The target is adenosylcobinamide kinase from Bacillota.

Target sequence: MILIIGGFAQGKLHYVKQSYVRCEDGRKVAVLDGTLELPAETGALQVIVNHLHHSIREQLRQGTAPEAMIEHFCKEHPDCILICDEIGNGIVPMEAEERIYRERTGRILEQLAAQADEVVRVVCGIGQKIK

Starting binder: SEEEKEKKELAKKLKEAKKELRKLAEKFLKENKDNKKFLVFDFQEFLTEKVKKKFPNVKSSSSASLFGSFGDGSYTIVIIFKINGQKMELSFSN

In silico complex, binder last:
């Protein structure tokens, strides 16, 4: 899989469009925005997950395990592109839910980066390949 | 209960928004029918901005799938919004 990270509003999706999605007429494509729920009948060959961190937050709120769902998703879609904000720079929040969200997201990104074929950090629309 | 009233109000607003979004979506697709660089991303992004304007304080997610070839053949596009737990599905084909 390919992992695209960067701060809020750094142009990650635009970078993906220019770098990875310029290709094949007739390919089946699915874009998931803030969710890992892919409609079963899509038959999509290329899956792109935008705002993965929103999916993580929602699963934590529901009391489900985002790590297991993401691992399963990546096994089913080994060519997927995952787009996620880097969370947790700066001051640690006082709310326990926010601290859990930031810590869990950071750990998930470390695990995904270890598994990824490529990791790109996007800053101001410019991609820096770090793996 | 207050929670049930809020769910019914959201469902009514979603039904009305779906009609408006369908018109905007059909216009967007018509305007892009000859766009050989069409990406389902751009369509999803366009509709997502409209959803966020109508429901600014409500959590939402979406999926958008393209089957076939938009510019040169038959296609099907399915977009699903999930807005505060309620689904709104729009499907387009030629």
């Amino acid at each position: 899989m390919i992992l695209i990270i960067g701060g809020f509003a750094q142009g990650k999706l635009h970078y993906v469009k220019q770098s990875y999605v310029r290709c094949e007429d007739g390919r089946k494509v699915a874009v998931l925005d803030g969710t890992l729920e892919l409609p079963a009948e899509t038959g999509a060959l290329q899956v792109i997950v935008n705002h993965l961190h929103h999916s993580i937050r929602e699963q934590l709120r529901q009391g489900t395990a985002p790590e297991a769902m993401i691992e399963h998703f990546c096994k089913e879609h080994p060519d997927c592109i995952l787009i996620c904000d880097e969370i947790g720079n700066g001051i640690v929040p006082m709310e326990a839910e926010e601290r859990i969200y930031r810590e869990r997201t950071g750990r998930i990104l470390e695990q995904l980066a270890a598994q990824a074929d490529e990791v790109v950090r996007v800053v101001c629309g410019i991609g820096q390949k770090i793996k | 209960s207050e929670e049930e009233k809020e769910k019914k109000e959201l469902a009514k607003k979603l039904k009305e928004a779906k009609k408006e979004l369908r018109k905007l979506a059909e216009k967007f697709l018509k305007e892009n029918k000859d766009n050989k660089k069409f990406l389902v991303f751009d369509f999803q992004e366009f509709l997502t901005e409209k959803v966020k304007k109508k429901f600014p304080n409500v959590k939402s997610s979406s999926s958008a799938s393209l089957f076939g070839s938009f510019g040169d053949g038959s296609y099907t596009i399915v977009i699903i919004f999930k807005i505060n737990g309620q689904k709104m599905e729009l499907s387009f084909s030629n």

All structures and effects here are computational predictions, with no experimental confirmation.

## Design 1: E45→D + F67→L

First up is E45→D + F67→L: predicted binding worsens sharply. In binder helix 2, E45 forms a salt bridge with target K17, whereas the shorter aspartate only grazes target L13. In strand 1, leucine keeps F67's contact with target K28 but loses target T42. Either loss could be responsible.

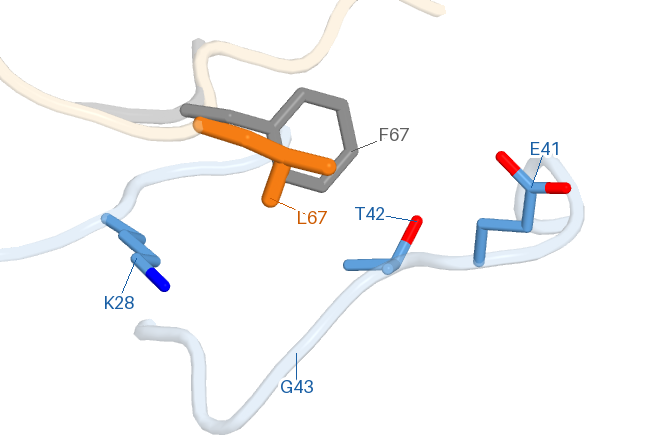
F67→L near target K28 and T42, with the old side chain gray, the new one orange and target residues blue. Here and below, any dashes link polar atoms that lie close in one sampled model; the discussion ignores those that don't recur across predictions.

## Design 2: K59→E

Modelled binding by the K59→E variant trails that of the parent sequence. This loop lysine sits near a like charge, target R61, but glutamate ends up near another, target E58. The binder shifts and picks up contacts elsewhere, yet the reversal seems to trade one repulsion for another.

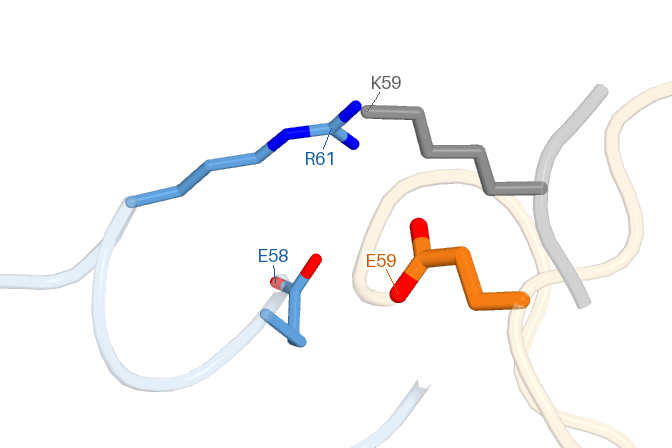
K59→E beside target E58 and R61.

## Design 3: D42→W

Binding with D42→W is predicted to be far worse. D42 in helix 2 pairs with target K17, and with tryptophan the binder cannot be placed reliably. Lost charge, added bulk or both could be the cause.

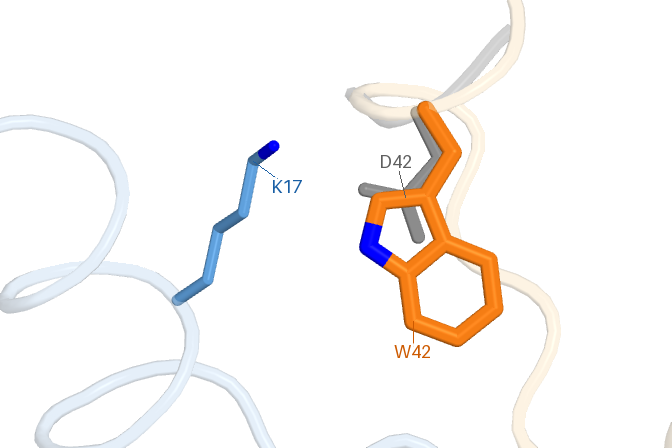
D42→W with target K17.

## Design 4: Q44→M

Next is Q44→M: expected binding drops steeply. Methionine in helix 2 still rests against target V31 but cannot make glutamine's hydrogen bond to its backbone. Strand 1 also slips by two residues, so binder S60 replaces S62 opposite target D33. That rearrangement may matter more than the missing bond.

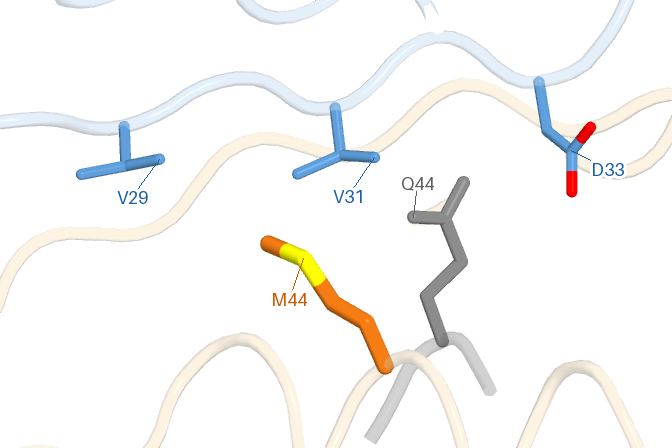
Q44→M alongside target V29, V31 and D33.

## Design 5: E26→K + S63→M

The E26→K + S63→M variant surpasses the parent sequence in predicted binding. Position 26, in helix 1, has no persistent target contact with either residue. In strand 1, S63 only brushes the target, while M63 makes a backbone hydrogen bond with target D33, previously the partner of binder S62. Binder F38 also gains contact with target K17.

Location points to M63 as the contributor, but neither mutation is tested alone. Both carry forward.

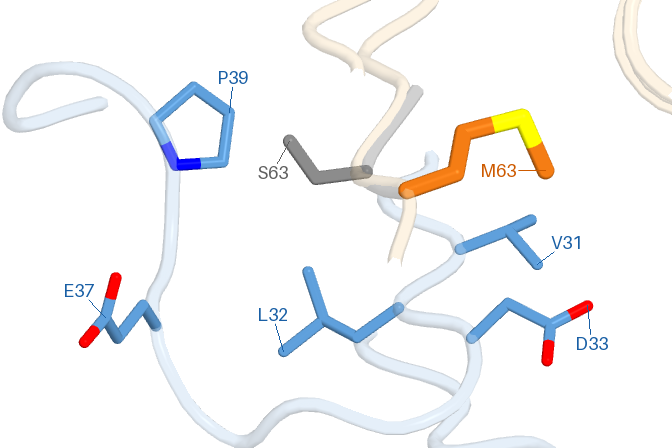
S63→M among target V31, L32, D33, E37 and P39.

## Design 6: F38→D

With F38→D, computed binding holds about level. Aspartate keeps this helix 2 position against target K17 and adds a salt bridge to it. The charge pair may just offset the loss of the ring's broad surface, and the parent sequence keeps F38.

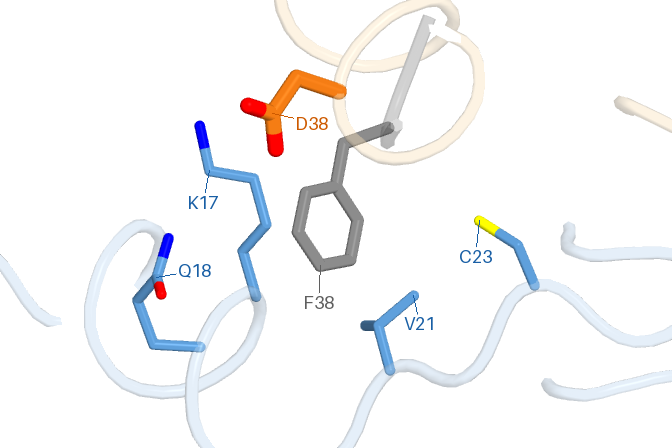
F38→D near target K17, Q18, V21 and C23.

## Design 7: L66→R + I80→F

Here the mutations are L66→R + I80→F: predicted binding is much worse. L66 in strand 1 lies against target K28 and A30, and I80 in strand 2 against target P39. The variant has no dependable bound arrangement. A charge at 66 or a bulkier ring at 80 could disrupt this packing, but their effects can't be separated.

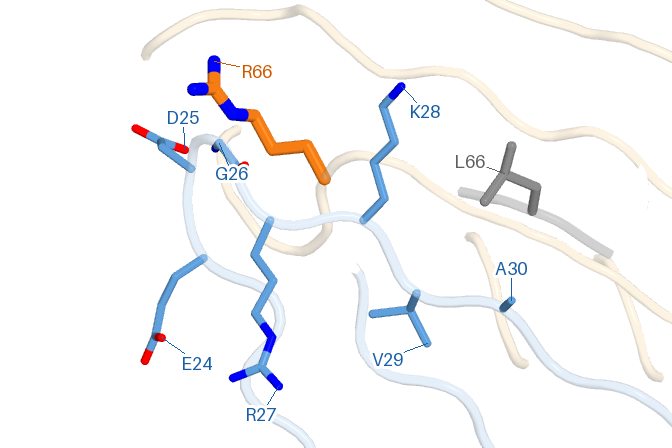
L66→R, overlaid on the parent sequence's pose, with target E24 through A30.

## Design 8: F38→Y

Predicted binding by the F38→Y variant exceeds that of the parent sequence. Both rings lie against target K17, so the contacts don't explain the gain. Plausibly, tyrosine preserves packing along the lysine while its hydroxyl suits a partly exposed site. Y38 carries forward.

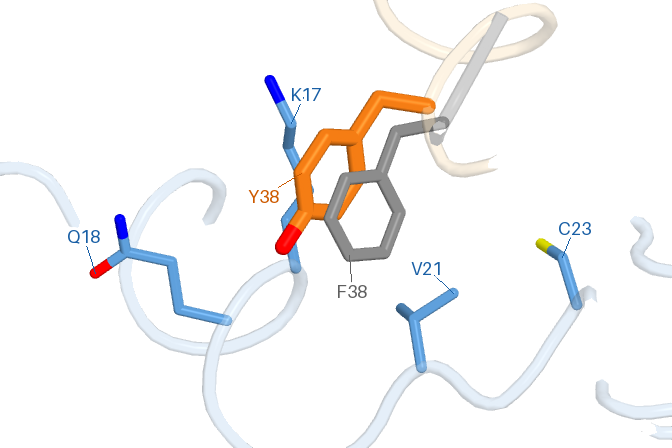
F38→Y near target K17, Q18, V21 and C23.

## Design 9: K37→E

Binding with K37→E is expected to worsen greatly. K37 in helix 2 only skims target V21 and C23, and glutamate makes no lasting contact. So small a loss hardly accounts for the result, though repulsion from nearby target E24 might contribute.

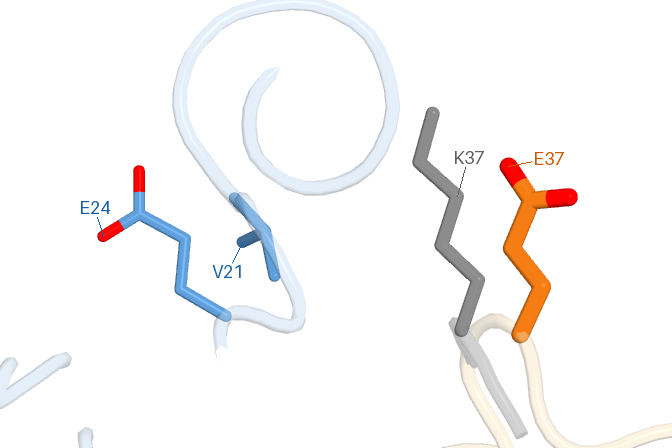
K37→E with target V21 and E24.

## Design 10: F41→D + L66→F

Now take F41→D + L66→F: modelled binding falls heavily. F41 in helix 2 nestles among target L13, K17, V21, V31 and I48, while binder L66 touches target A30 and E41. The variant finds no convincing placement. Burying aspartate in that mostly hydrophobic patch is the likely problem, although F66 may share the blame.

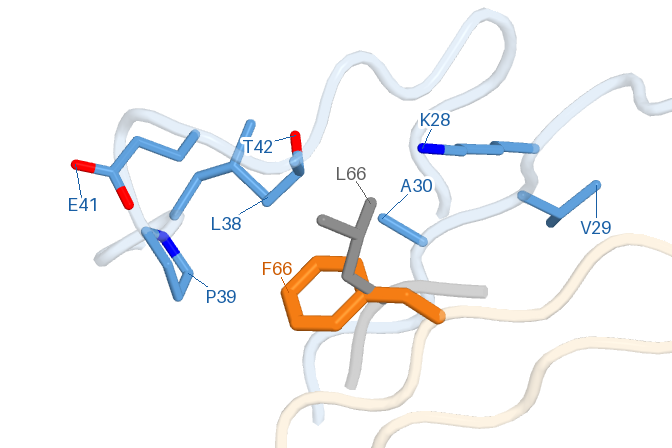
L66→F near target K28, A30, P39 and E41.

## Design 11: S62→K

The S62→K variant falls far behind the parent sequence in predicted binding. In strand 1, serine fits against target loop residues G34 and T35, while lysine retains only T35. Binder Q44 also loses target V31, and binder F41 loses target L13. A long side chain here seems to unsettle helix 2 as well.

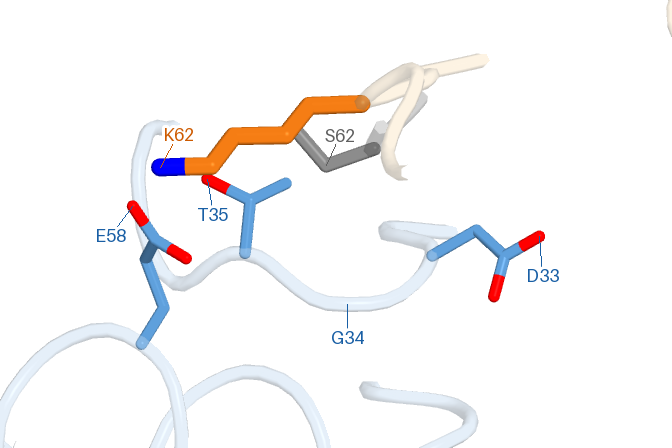
S62→K beside target D33, G34, T35 and E58.

## Design 12: M63→R + K82→N

Computed binding with M63→R + K82→N deteriorates badly. In the parent sequence, M63 pairs with the backbone of target D33, and K82 in strand 2 forms a salt bridge with target E37. The variant's position is too uncertain to assign contacts. Asparagine cannot supply the charge, and arginine may disturb the strand, so either could be costly.

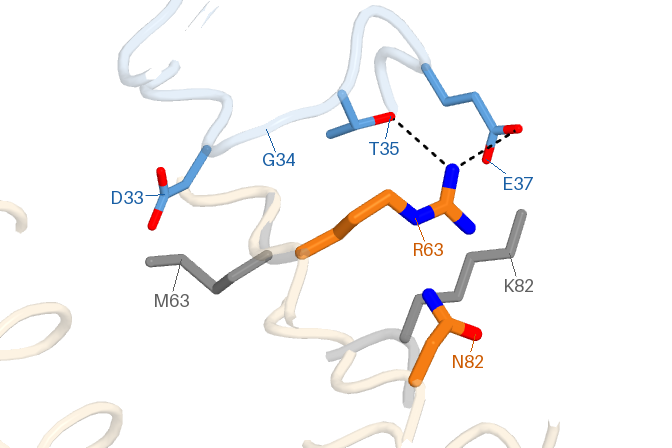
M63→R + K82→N with target D33, G34, T35 and E37.

## Design 13: M63→I

This time it is M63→I: predicted binding is far poorer. Isoleucine keeps the backbone bond to target D33 and adds packing there. Binder F67 gains target V29 and V31, but binder F41 loses target L13. Branching close to the backbone may alter how the binder sits, in a way the extra contacts don't repay.

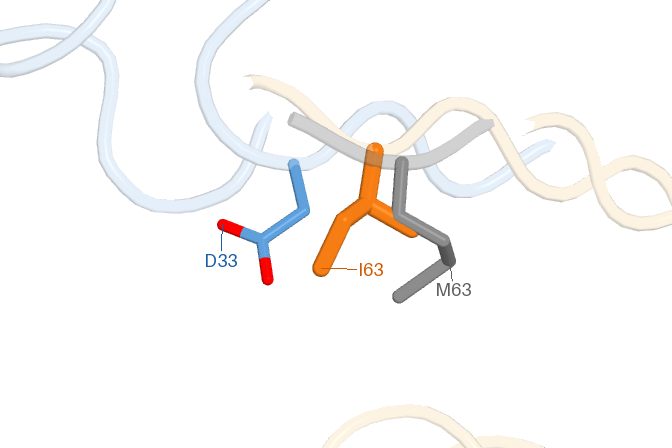
M63→I beside target D33.

## Design 14: Q44→V

Expected binding by the Q44→V variant resembles that of the parent sequence. Valine gives up both the hydrogen bond and the packing with target V31, but binder M63 now touches V31 and binder S65 bonds to its backbone, perhaps compensating. Q44 stays, although its bond looks dispensable, which suggests that methionine's trouble in design 4 is the accompanying shift.

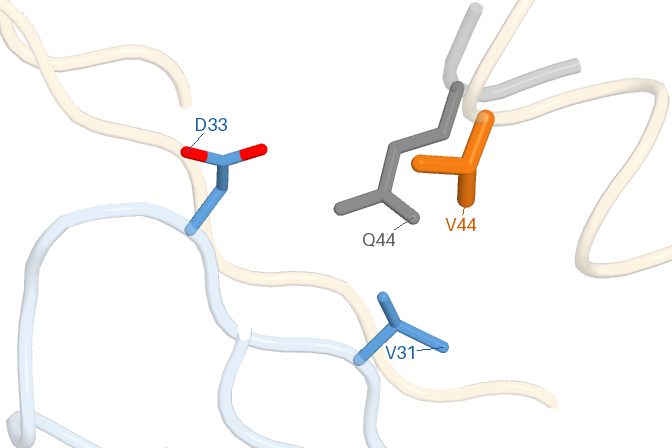
Q44→V with target V31 and D33.

## Design 15: S60→N

Binding with S60→N is predicted to weaken sharply. This loop serine makes only glancing contact with target E58 and R61, whereas asparagine presses against E58. Crowding is possible, but the contacts offer no clear explanation.

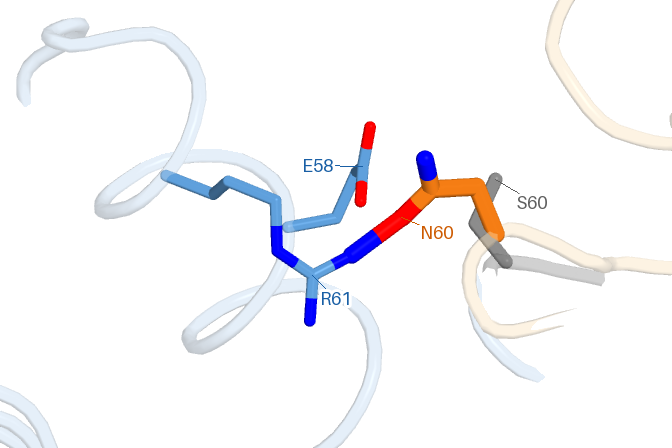
S60→N near target E58 and R61.

## Design 16: S62→R

For S62→R, the prediction is much worse binding. Like lysine, arginine keeps target T35 and loses G34, and binder Q44 loses its bond to target V31. New packing by binder F67 and F70 doesn't rescue it. Both substitutions are long and positive, so size, charge or both may be unwelcome here.

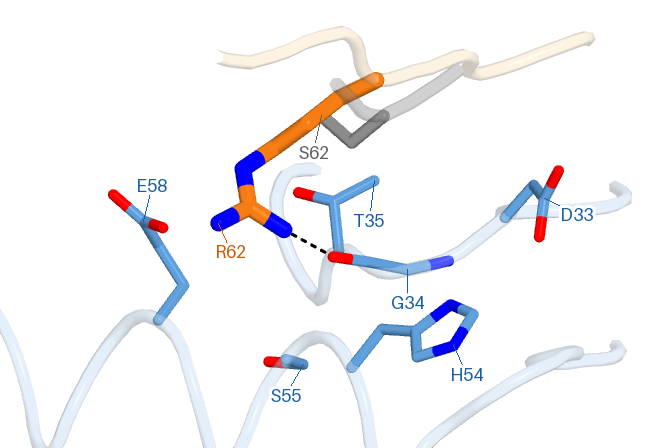
S62→R among target G34, T35, H54 and E58.

## Design 17: G68→E

The G68→E variant beats the parent sequence in modelled binding. Glycine in strand 1 scarcely reaches target K28, while glutamate lies against it, and binder S69 gains backbone hydrogen bonding with target R27. Replacing flexible glycine probably steadies the strand and extends its pairing. Opposite charges may help too, though no salt bridge appears. E68 carries forward.

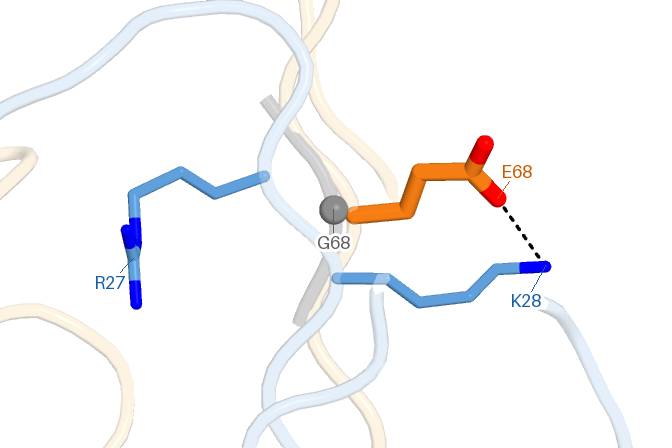
G68→E beside target R27 and K28.

## Design 18: D42→S + L66→E

With D42→S + L66→E, predicted binding declines steeply. Serine loses the salt bridge to target K17, while glutamate keeps target A30 and adds P39, placing a charge against nonpolar residues. Binder K37 loses target V21, and binder S69 loses its bonds to target R27. Either mutation could drive the decline.

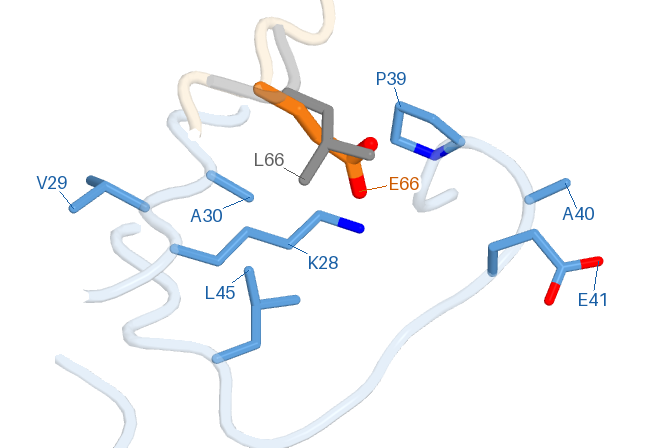
L66→E near target K28, A30, P39 and E41.

## What this target wants

The best overall is design 17, with E26→K + F38→Y + S63→M + G68→E. It is predicted to bind far better than the start, with a confidently modelled interface.

Final binder: SEEEKEKKELAKKLKEAKKELRKLAKKFLKENKDNKKYLVFDFQEFLTEKVKKKFPNVKSSSMASLFESFGDGSYTIVIIFKINGQKMELSFSN

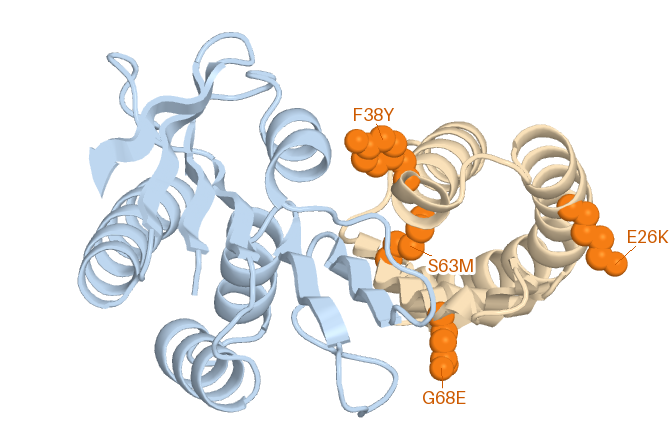
The final complex, with the target pale blue, the binder pale orange and side chains changed from the start as orange spheres.

The predictions favor a binder strand paired along target G26 to D33, through the backbones of binder M63, S65, F67 and S69. Side chains still matter there: small serine at 62, methionine over isoleucine at 63, and glutamate over glycine at 68. Nonpolar binder L66 and I80 cover target A30 and P39, while binder K82 and K87 pair with target E37, though none is tested alone.

On helix 2, they favor aromatic F41 in the hydrophobic patch, tyrosine at 38 against target K17 and V21, acidic D42 opposite target K17, and lysine over glutamate at 37. Position 44 accepts glutamine or valine, but not methionine.

They argue against long positive residues at binder position 62, tryptophan at 42, glutamate at 59, asparagine at 60 and, less certainly, charges at 41 or 66. Extra contacts alone are a poor guide, since several variants gain some and still lose predicted binding.